Side-chain substitutions in a nanobody designed against a bacterial DUF4258 protein

The target was a bacterial DUF4258 domain-containing protein, with the sequence: MDYRLTRHAIEGLGERSIPLQLVEMVLADPEQQFEEDGLMVYQSRFEGTQGKTYLLRVFVNTAVSPARVVTVYRTSKLNKYWR

The starting binder was a nanobody, numbered here sequentially along its chain: QVQLQESGGGLVMTGGSLRLSCAVSGRTFSIYAMAWFRQAPGKEREFVSGMLWSGGSTYSADSVKDRFTISRDKTKNTVYLQMNSLKPEDTAVYYCAAYVLEEVPDDGTYRVTTYWGQGTQVTVSS

Predicted complex (target, then binder):
Amino acid sequence: MDYRLTRHAIEGLGERSIPLQLVEMVLADPEQQFEEDGLMVYQSRFEGTQGKTYLLRVFVNTAVSPARVVTVYRTSKLNKYWR
Amino acid sequence: QVQLQESGGGLVMTGGSLRLSCAVSGRTFSIYAMAWFRQAPGKEREFVSGMLWSGGSTYSADSVKDRFTISRDKTKNTVYLQMNSLKPEDTAVYYCAAYVLEEVPDDGTYRVTTYWGQGTQVTVSS
Repeated sequence: MDYRLTRHAIEGLGERSIPLQLVEMVLADPEQQFEEDGLMVYQSRFEGTQGKTYLLRVFVNTAVSPARVVTVYRTSKLNKYWR
Repeated sequence: QVQLQESGGGLVMTGGSLRLSCAVSGRTFSIYAMAWFRQAPGKEREFVSGMLWSGGSTYSADSVKDRFTISRDKTKNTVYLQMNSLKPEDTAVYYCAAYVLEEVPDDGTYRVTTYWGQGTQVTVSS
């Protein structure tokens, strides 16, 4: 999708040490996508270090064009967020 | 503008090592992240390893995470890929990429522009 990143999203990527390439991979071919609180959520599972699995969640405002990535984070709590 | 030039590729035996270099020039102040990709014949280009230009944070694909290490020398504007324990499946053209963030005027958002090098061939023989 054609998109922009908010300053909040950029700052979050740096603070959480999330490579931008992973965000682009999720947006291009998400394992799951659904609406949450007025935003689209795009998410996929990735293996981290030591074979540990985490979920990368990308929150997008698709009500504007180009879409705006608002928040990105990763979590090991797949039971809570995996749909 | 950012220009990238890879070097260090070649022929190596299984189990061997190579160190790739990517010389970066141009407007390096705007670089957010650097990455290595590779493309084997008949396959799509795939992510290998990446890092923030500011340093510290790296990520590597699962297939290489215990064998390949990305690093950089900001004083020389050079990014490296140290490849150890090479296997025949690592045979590919390796590309350096730079992710540049540009603020969009009057919008408060950022556009990502990706710059690519020309590639360097790595061949791992059995």

All structures and binding outcomes described here were predicted by computer, not measured.

The first mutant, Tyr32→Gln/Thr109→Gln, was predicted to weaken binding greatly relative to the starting design. In CDR1, Tyr32 had only grazed the target around Ile10, Leu13 and Leu20, while Thr109 in CDR3 had rested against target Arg4, Leu5 and Arg68. The mutant could not be placed reliably on the target, so the loss could not be traced to either glutamine. The starting sequence remained the working design.

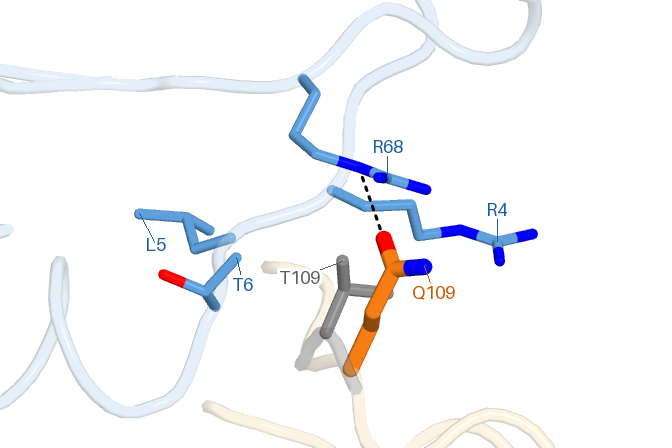
Thr109→Gln beside target Arg4, Leu5, Thr6 and Arg68, with the old side chain in gray, the new one in orange and target residues in blue. These views use one predicted model apiece and draw its polar contacts as dashes; the text follows the consensus of the predictions, so the two can differ.

With Ala33→Ser/Thr109→Ser, the modelled interface improved greatly. Ala33 in CDR1 had made no lasting contact, whereas serine packed against target Pro19 and hydrogen-bonded to the Leu20 backbone and to Gln21. Ser109 kept only the contact with target Arg4. Binder Tyr32, Ala35 and Leu52 also gained packing along the target's Ile18 to Gln21 stretch. A small hydroxyl meeting polar groups at the start of a helix was a plausible source of the gain, although neither serine was tested alone. This mutant became the working design.

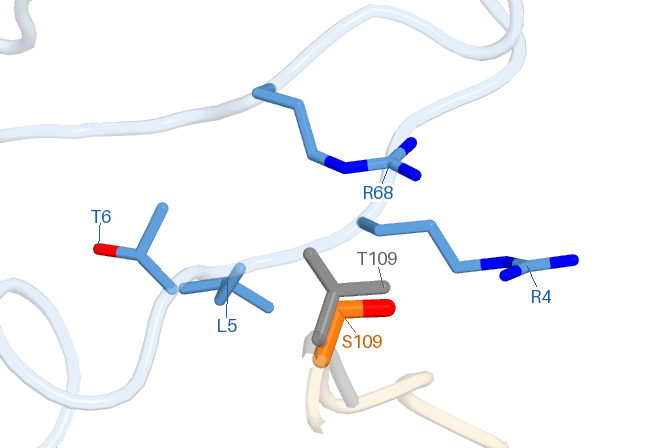
Thr109→Ser beside target Arg4, Leu5, Thr6 and Arg68.

Gly108→Asp/Tyr110→Phe, both in CDR3, left predicted binding about the same and was not kept. Aspartate formed a salt bridge with target Arg7 where glycine had had no steady partner. Phe110 preserved the tyrosine's backbone hydrogen bond to target Leu5 and its packing on Arg7 and Ile10. The hydroxyl therefore seemed dispensable, and the added charge pair brought no net benefit.

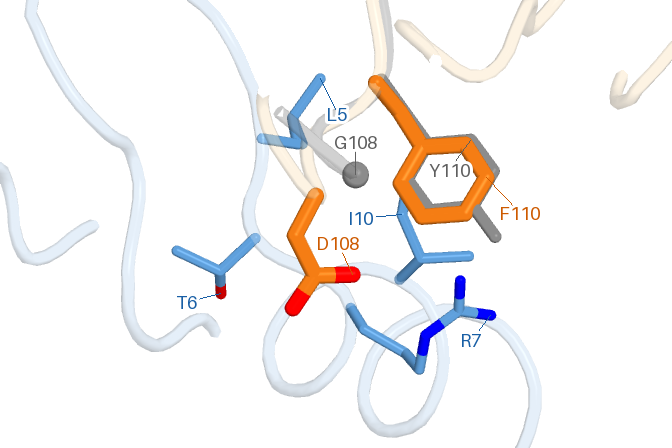
Gly108→Asp/Tyr110→Phe with target Leu5, Thr6, Arg7 and Ile10.

Tyr32→Ile/Ser109→Asp underperformed the working design in silico. Tyr32 by now packed against target Leu13, Ile18, Pro19 and Leu20 and hydrogen-bonded to the backbones of Leu13 and Ile18. Isoleucine, shorter and without a hydroxyl, merely brushed this patch, and binder Ser33 lost its packing on Pro19. Asp109 traded target Arg4 for Thr6 and a salt bridge with Arg68. Either substitution could have contributed to the decline.

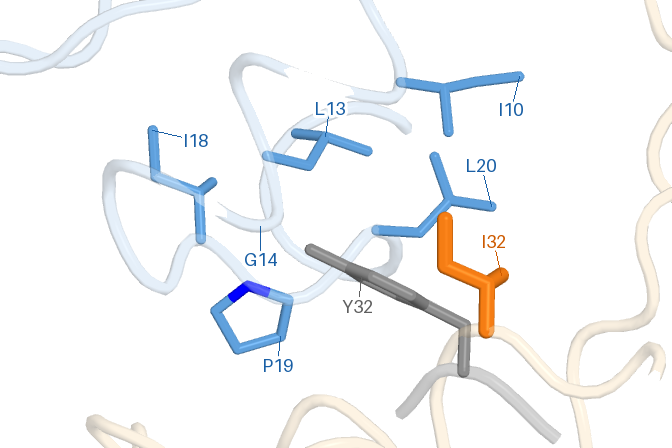
Tyr32→Ile with target Ile10, Leu13, Gly14, Ile18, Pro19 and Leu20.

Tyr32→Ile/Leu52→Asn performed about as well in silico as the working design, which was retained. Ile32 packed only on target Leu20, and Asn52 in CDR2 kept target Ser17 but gave up the leucine's contacts with Ile18 and Pro19. Binder Ser57 gained packing on target Ser17 and a hydrogen bond to Arg74, perhaps in compensation. The tyrosine was thus replaceable in this setting, which cast some suspicion on Asp109 in the previous mutant.

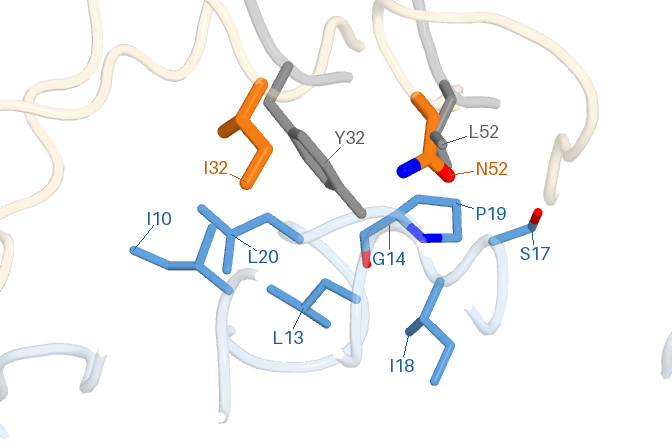
Tyr32→Ile/Leu52→Asn with target Ile10, Leu13, Gly14 and Ser17 through Leu20.

Gly50→Asn/Ser109→Arg was a far poorer predicted binder. Gly50 in CDR2 had lain just within reach of target Pro19 and Gln21, and Ser109 had packed on target Arg4. No dependable complex emerged for the mutant. An arginine near target Arg4 and Arg68 might have been repelled, but there were no contacts to support that inference or to clear the asparagine.

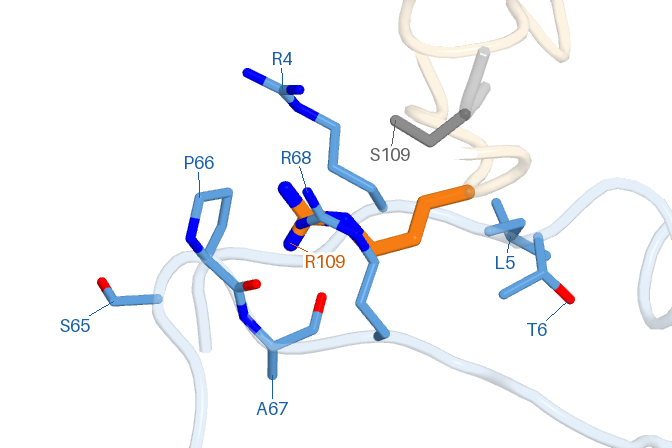
Ser109→Arg, laid onto the earlier design's pose, with target Arg4, Leu5, Thr6, Ser65, Pro66, Ala67 and Arg68.

Predicted binding was essentially unchanged by Leu52→His/Ser109→Leu, and the mutant was set aside. His52 touched target Ser17 but no longer Ile18 or Pro19. Leu109 spread across target Arg4, Thr6 and Arg68, while binder Asp107 lost its salt bridges to those arginines and Val104 lost its packing on Arg4. Position 109 could evidently hold a larger side chain, though its new contacts may simply have displaced those of its neighbours.

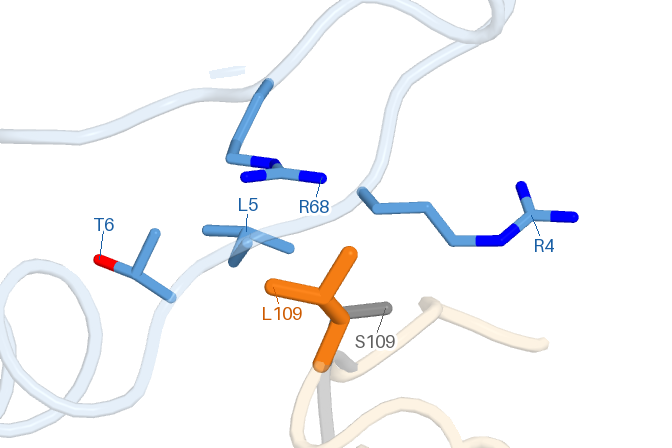
Ser109→Leu beside target Arg4, Leu5, Thr6 and Arg68.

The modelled interface deteriorated sharply with Gly50→Phe/Arg111→Gln. The new ring packed on target Pro19, but binder Tyr32 and Ser33 both lost that proline, and Tyr32 lost its hydrogen bond to the target's Leu13 backbone. In CDR3, Gln111 removed a positive charge from beside target Arg4 while scarcely touching it. Since that should have eased repulsion, disturbance of CDR1 by the ring was the likelier cause.

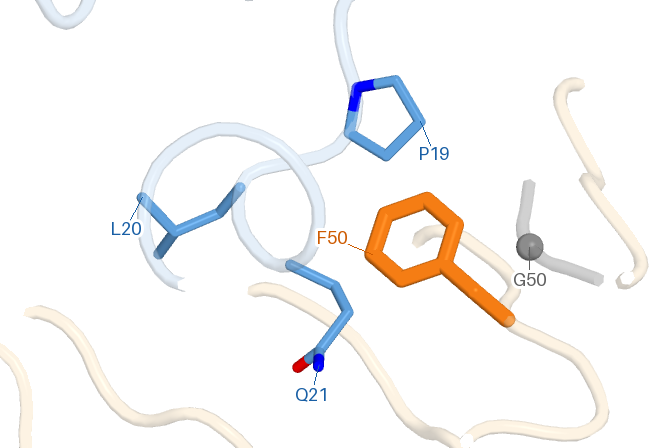
Gly50→Phe with target Pro19, Leu20 and Gln21.

Met34→Thr/Gly50→Tyr was predicted to impair binding. Met34 in CDR1 had only skimmed target Gln21, and threonine made no steady contact. Tyr50 packed on target Pro19, Leu20 and Gln21 and hydrogen-bonded to the Leu20 backbone. Yet binder Tyr32 lost its packing on Pro19 and its hydrogen bonds to the target's Leu13 and Ile18 backbones. Again, an aromatic ring at position 50 appeared to gain its contacts at the expense of CDR1.

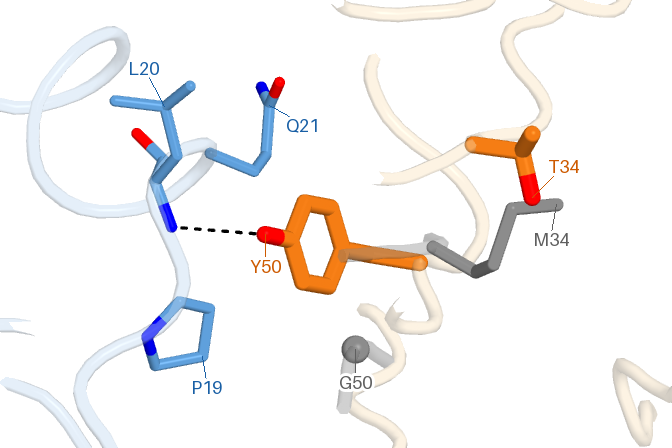
Met34→Thr/Gly50→Tyr with target Pro19, Leu20 and Gln21.

Tyr99→Arg/Asp107→Gly, in CDR3, gave a poorer predicted binder. Tyr99 had lain against Leu20, Gln21 and Glu24 on a target helix. Arginine replaced this packing with a hydrogen bond to Gln21 and a salt bridge to Glu24. Gly107 forfeited the aspartate's salt bridges with target Arg4 and Arg68, and binder Ser33 lost its hold on target Pro19 and Leu20. The new polar contacts apparently did not cover these losses.

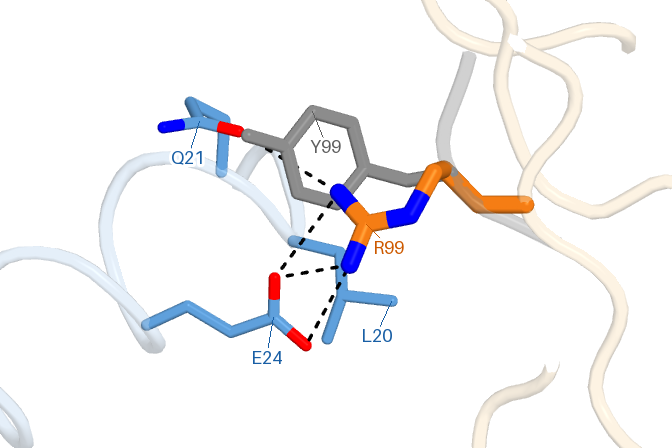
Tyr99→Arg with target Leu20, Gln21 and Glu24.

Tyr99→Phe/Asp107→Leu was predicted to weaken binding. Phenylalanine reproduced the tyrosine's packing on target Leu20, Gln21 and Glu24. Leu107 offered only a backbone hydrogen bond to target Arg68 in place of the aspartate's salt bridges. With the contacts at position 99 preserved, suspicion fell mainly on the missing negative charge, which had suited the arginines on the target's strands.

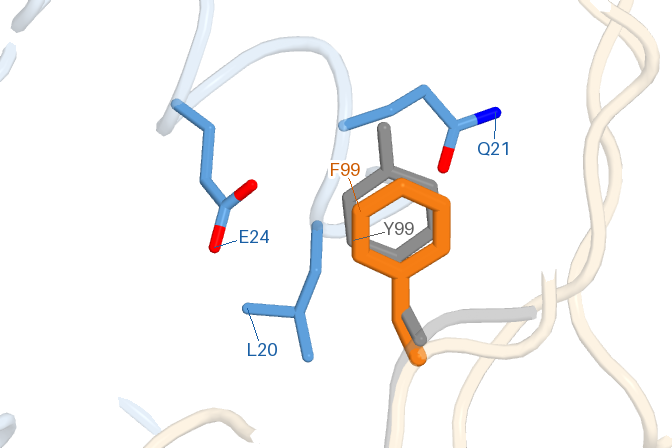
Tyr99→Phe with target Leu20, Gln21 and Glu24.

In silico, Asp107→Tyr/Arg111→Leu fell short of the working design. Tyr107 found no stable partner, so the salt bridges to target Arg4 and Arg68 were gone. Leu111 packed on Arg4 instead of presenting a like charge, and binder Gly108 gained a backbone hydrogen bond with target Arg7. Those changes looked favorable, which again pointed to the loss of Asp107.

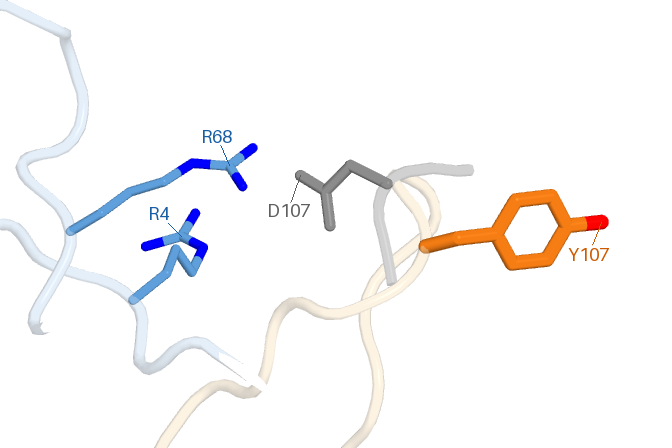
Asp107→Tyr with target Arg4 and Arg68.

The CDR2 mutant Leu52→Ala/Tyr59→Leu was predicted to bind less well. Alanine withdrew from target Ser17 and Ile18 and hardly reached Pro19. Tyr59 had packed on target Pro19, Leu22 and Gly48 and hydrogen-bonded to Arg74, whereas leucine touched just Leu22 and Phe46. Other replacements of Leu52 had been tolerated, so the cost may have come from losing the ring at position 59 or from trimming both side chains together.

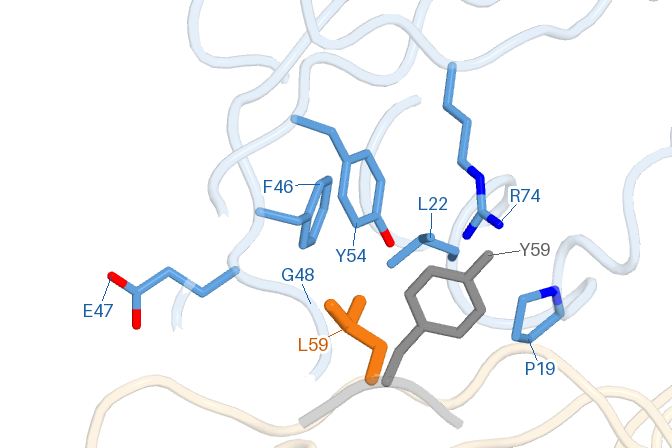
Tyr59→Leu with target Pro19, Leu22, Phe46, Glu47, Gly48, Tyr54 and Arg74.

Gly50→Arg/Tyr59→Phe made no appreciable difference to predicted binding and was not adopted. Arg50 packed on target Pro19, Gln21 and Leu22 and hydrogen-bonded to Gln21. Phe59 lay against target Glu47 and Gly48, giving up Pro19, Leu22 and the hydrogen bond to Arg74. The CDR1 contacts survived, suggesting that a flexible side chain could fit at position 50 where rigid rings had been disruptive. Size alone therefore did not explain the earlier results there.

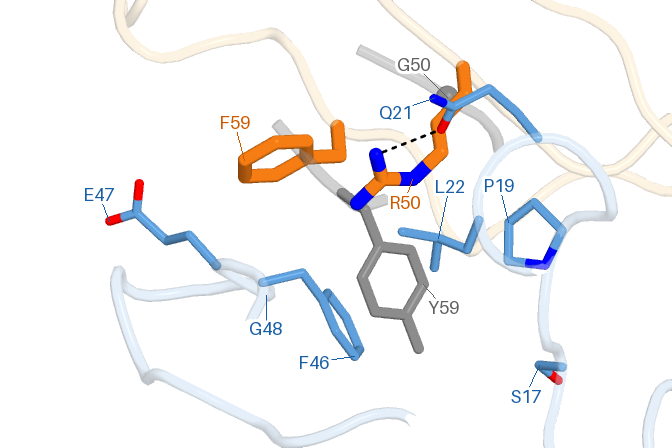
Gly50→Arg/Tyr59→Phe with target Ser17, Pro19, Gln21, Leu22, Phe46, Glu47 and Gly48.

With Ser57→His/Tyr110→Ser, the modelled interface neither improved nor deteriorated, and the working design stood. Ser57 in CDR2 had been at the fringe of target Thr49, while histidine packed on target Ser17. Ser110 lost the ring's packing on target Arg7 and Ile10 but kept the backbone hydrogen bond with Leu5. Main-chain pairing with this strand may have mattered more than the side chain, unless the histidine masked a loss.

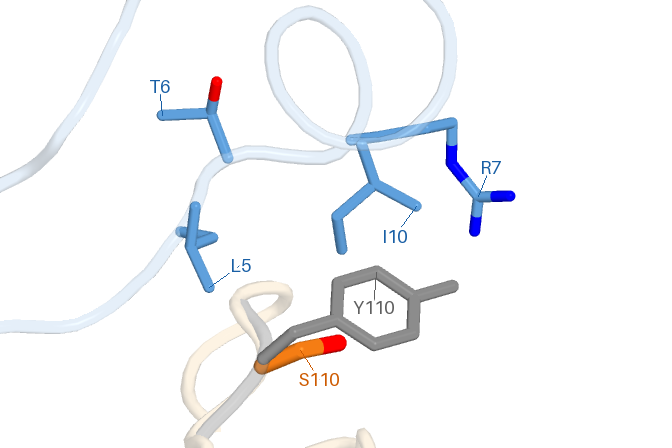
Tyr110→Ser with target Leu5, Thr6, Arg7 and Ile10.

Leu101→Val/Arg111→Leu outperformed the working design in silico. Val101 in CDR3 kept the contact with target Ile10 and released Leu20. Leu111 replaced a like-charge encounter with packing against target Arg4, this time with binder Asp107 present. Binder Tyr32 gained target Ile10, and Tyr110 gained Leu5 and Thr6. Relief of repulsion and closer seating of the loops were reasonable explanations, though the share of each substitution was unresolved. This mutant became the working design.

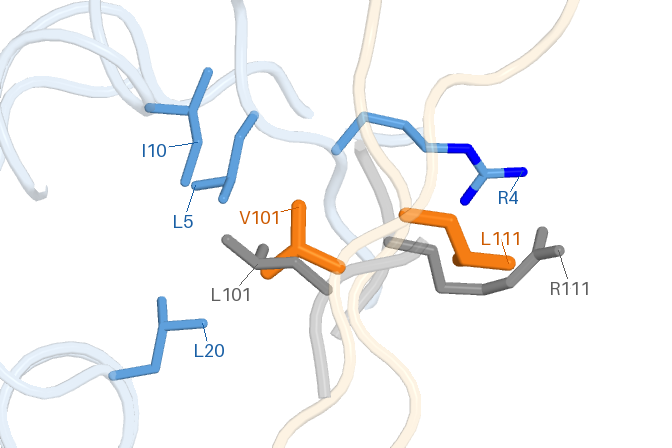
Leu101→Val/Arg111→Leu with target Arg4, Leu5, Ile10 and Leu20.

Ile31→Leu/Tyr99→Lys was predicted to bind about as well as this new working design and was not carried forward. Neither residue at position 31 in CDR1 steadily contacted the target. Lys99 maintained the packing on target Leu20, Gln21 and Glu24 and added a salt bridge to Glu24. Its hydrocarbon stem seemed able to stand in for the ring, but the charge gave no net advantage.

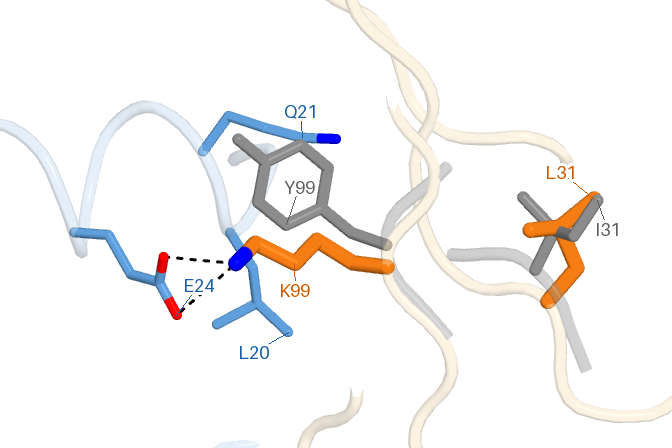
Ile31→Leu/Tyr99→Lys with target Leu20, Gln21 and Glu24.

The best design overall carried Ala33→Ser/Leu101→Val/Thr109→Ser/Arg111→Leu. It was a far better predicted binder than the starting nanobody, with a confidently modelled interface, and its sequence was: QVQLQESGGGLVMTGGSLRLSCAVSGRTFSIYSMAWFRQAPGKEREFVSGMLWSGGSTYSADSVKDRFTISRDKTKNTVYLQMNSLKPEDTAVYYCAAYVVEEVPDDGSYLVTTYWGQGTQVTVSS

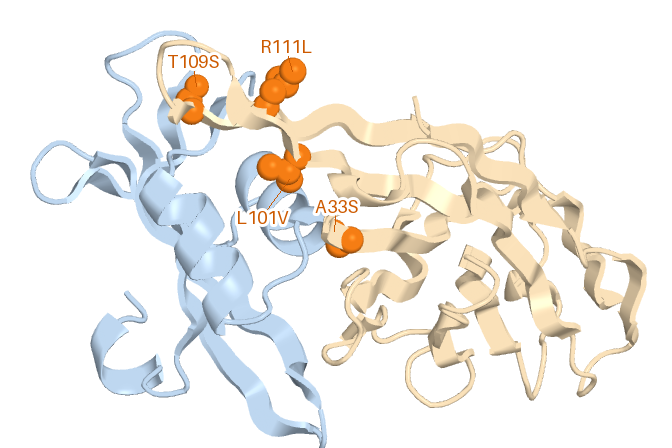
The final complex, with the target in pale blue, the binder in pale orange and the side chains that differ from the start as orange spheres.

Around the target's Ile18 to Gln21 stretch, the predictions favored a small hydrogen-bonding residue at binder position 33, with Tyr32 beside it covering nonpolar side chains and bonding to exposed backbone. Position 99 suited a side chain able to lie along target Leu20, Gln21 and Glu24, whether aromatic or lysine. An aromatic ring appeared preferable at position 59, near target Leu22, and valine sufficed at position 101 against target Ile10.

Along the target's arginine-bearing strands, the predictions favored aspartate at binder position 107, leucine at 111 against target Arg4, and backbone pairing between position 110 and target Leu5. Serine served at position 109, and leucine was tolerated. Binder Glu103 supplied a salt bridge to target Arg7 and Val112 packed on target Tyr3, Leu5 and Leu20, but neither was varied.

The changes to avoid, on these predictions, were removal of Asp107, aromatic rings at position 50 and, less certainly, charged residues or glutamine at position 109. New salt bridges and extra packing did not by themselves improve the modelled interface, especially when established contacts were lost alongside them. Because every mutant combined two substitutions, these preferences remained inferences.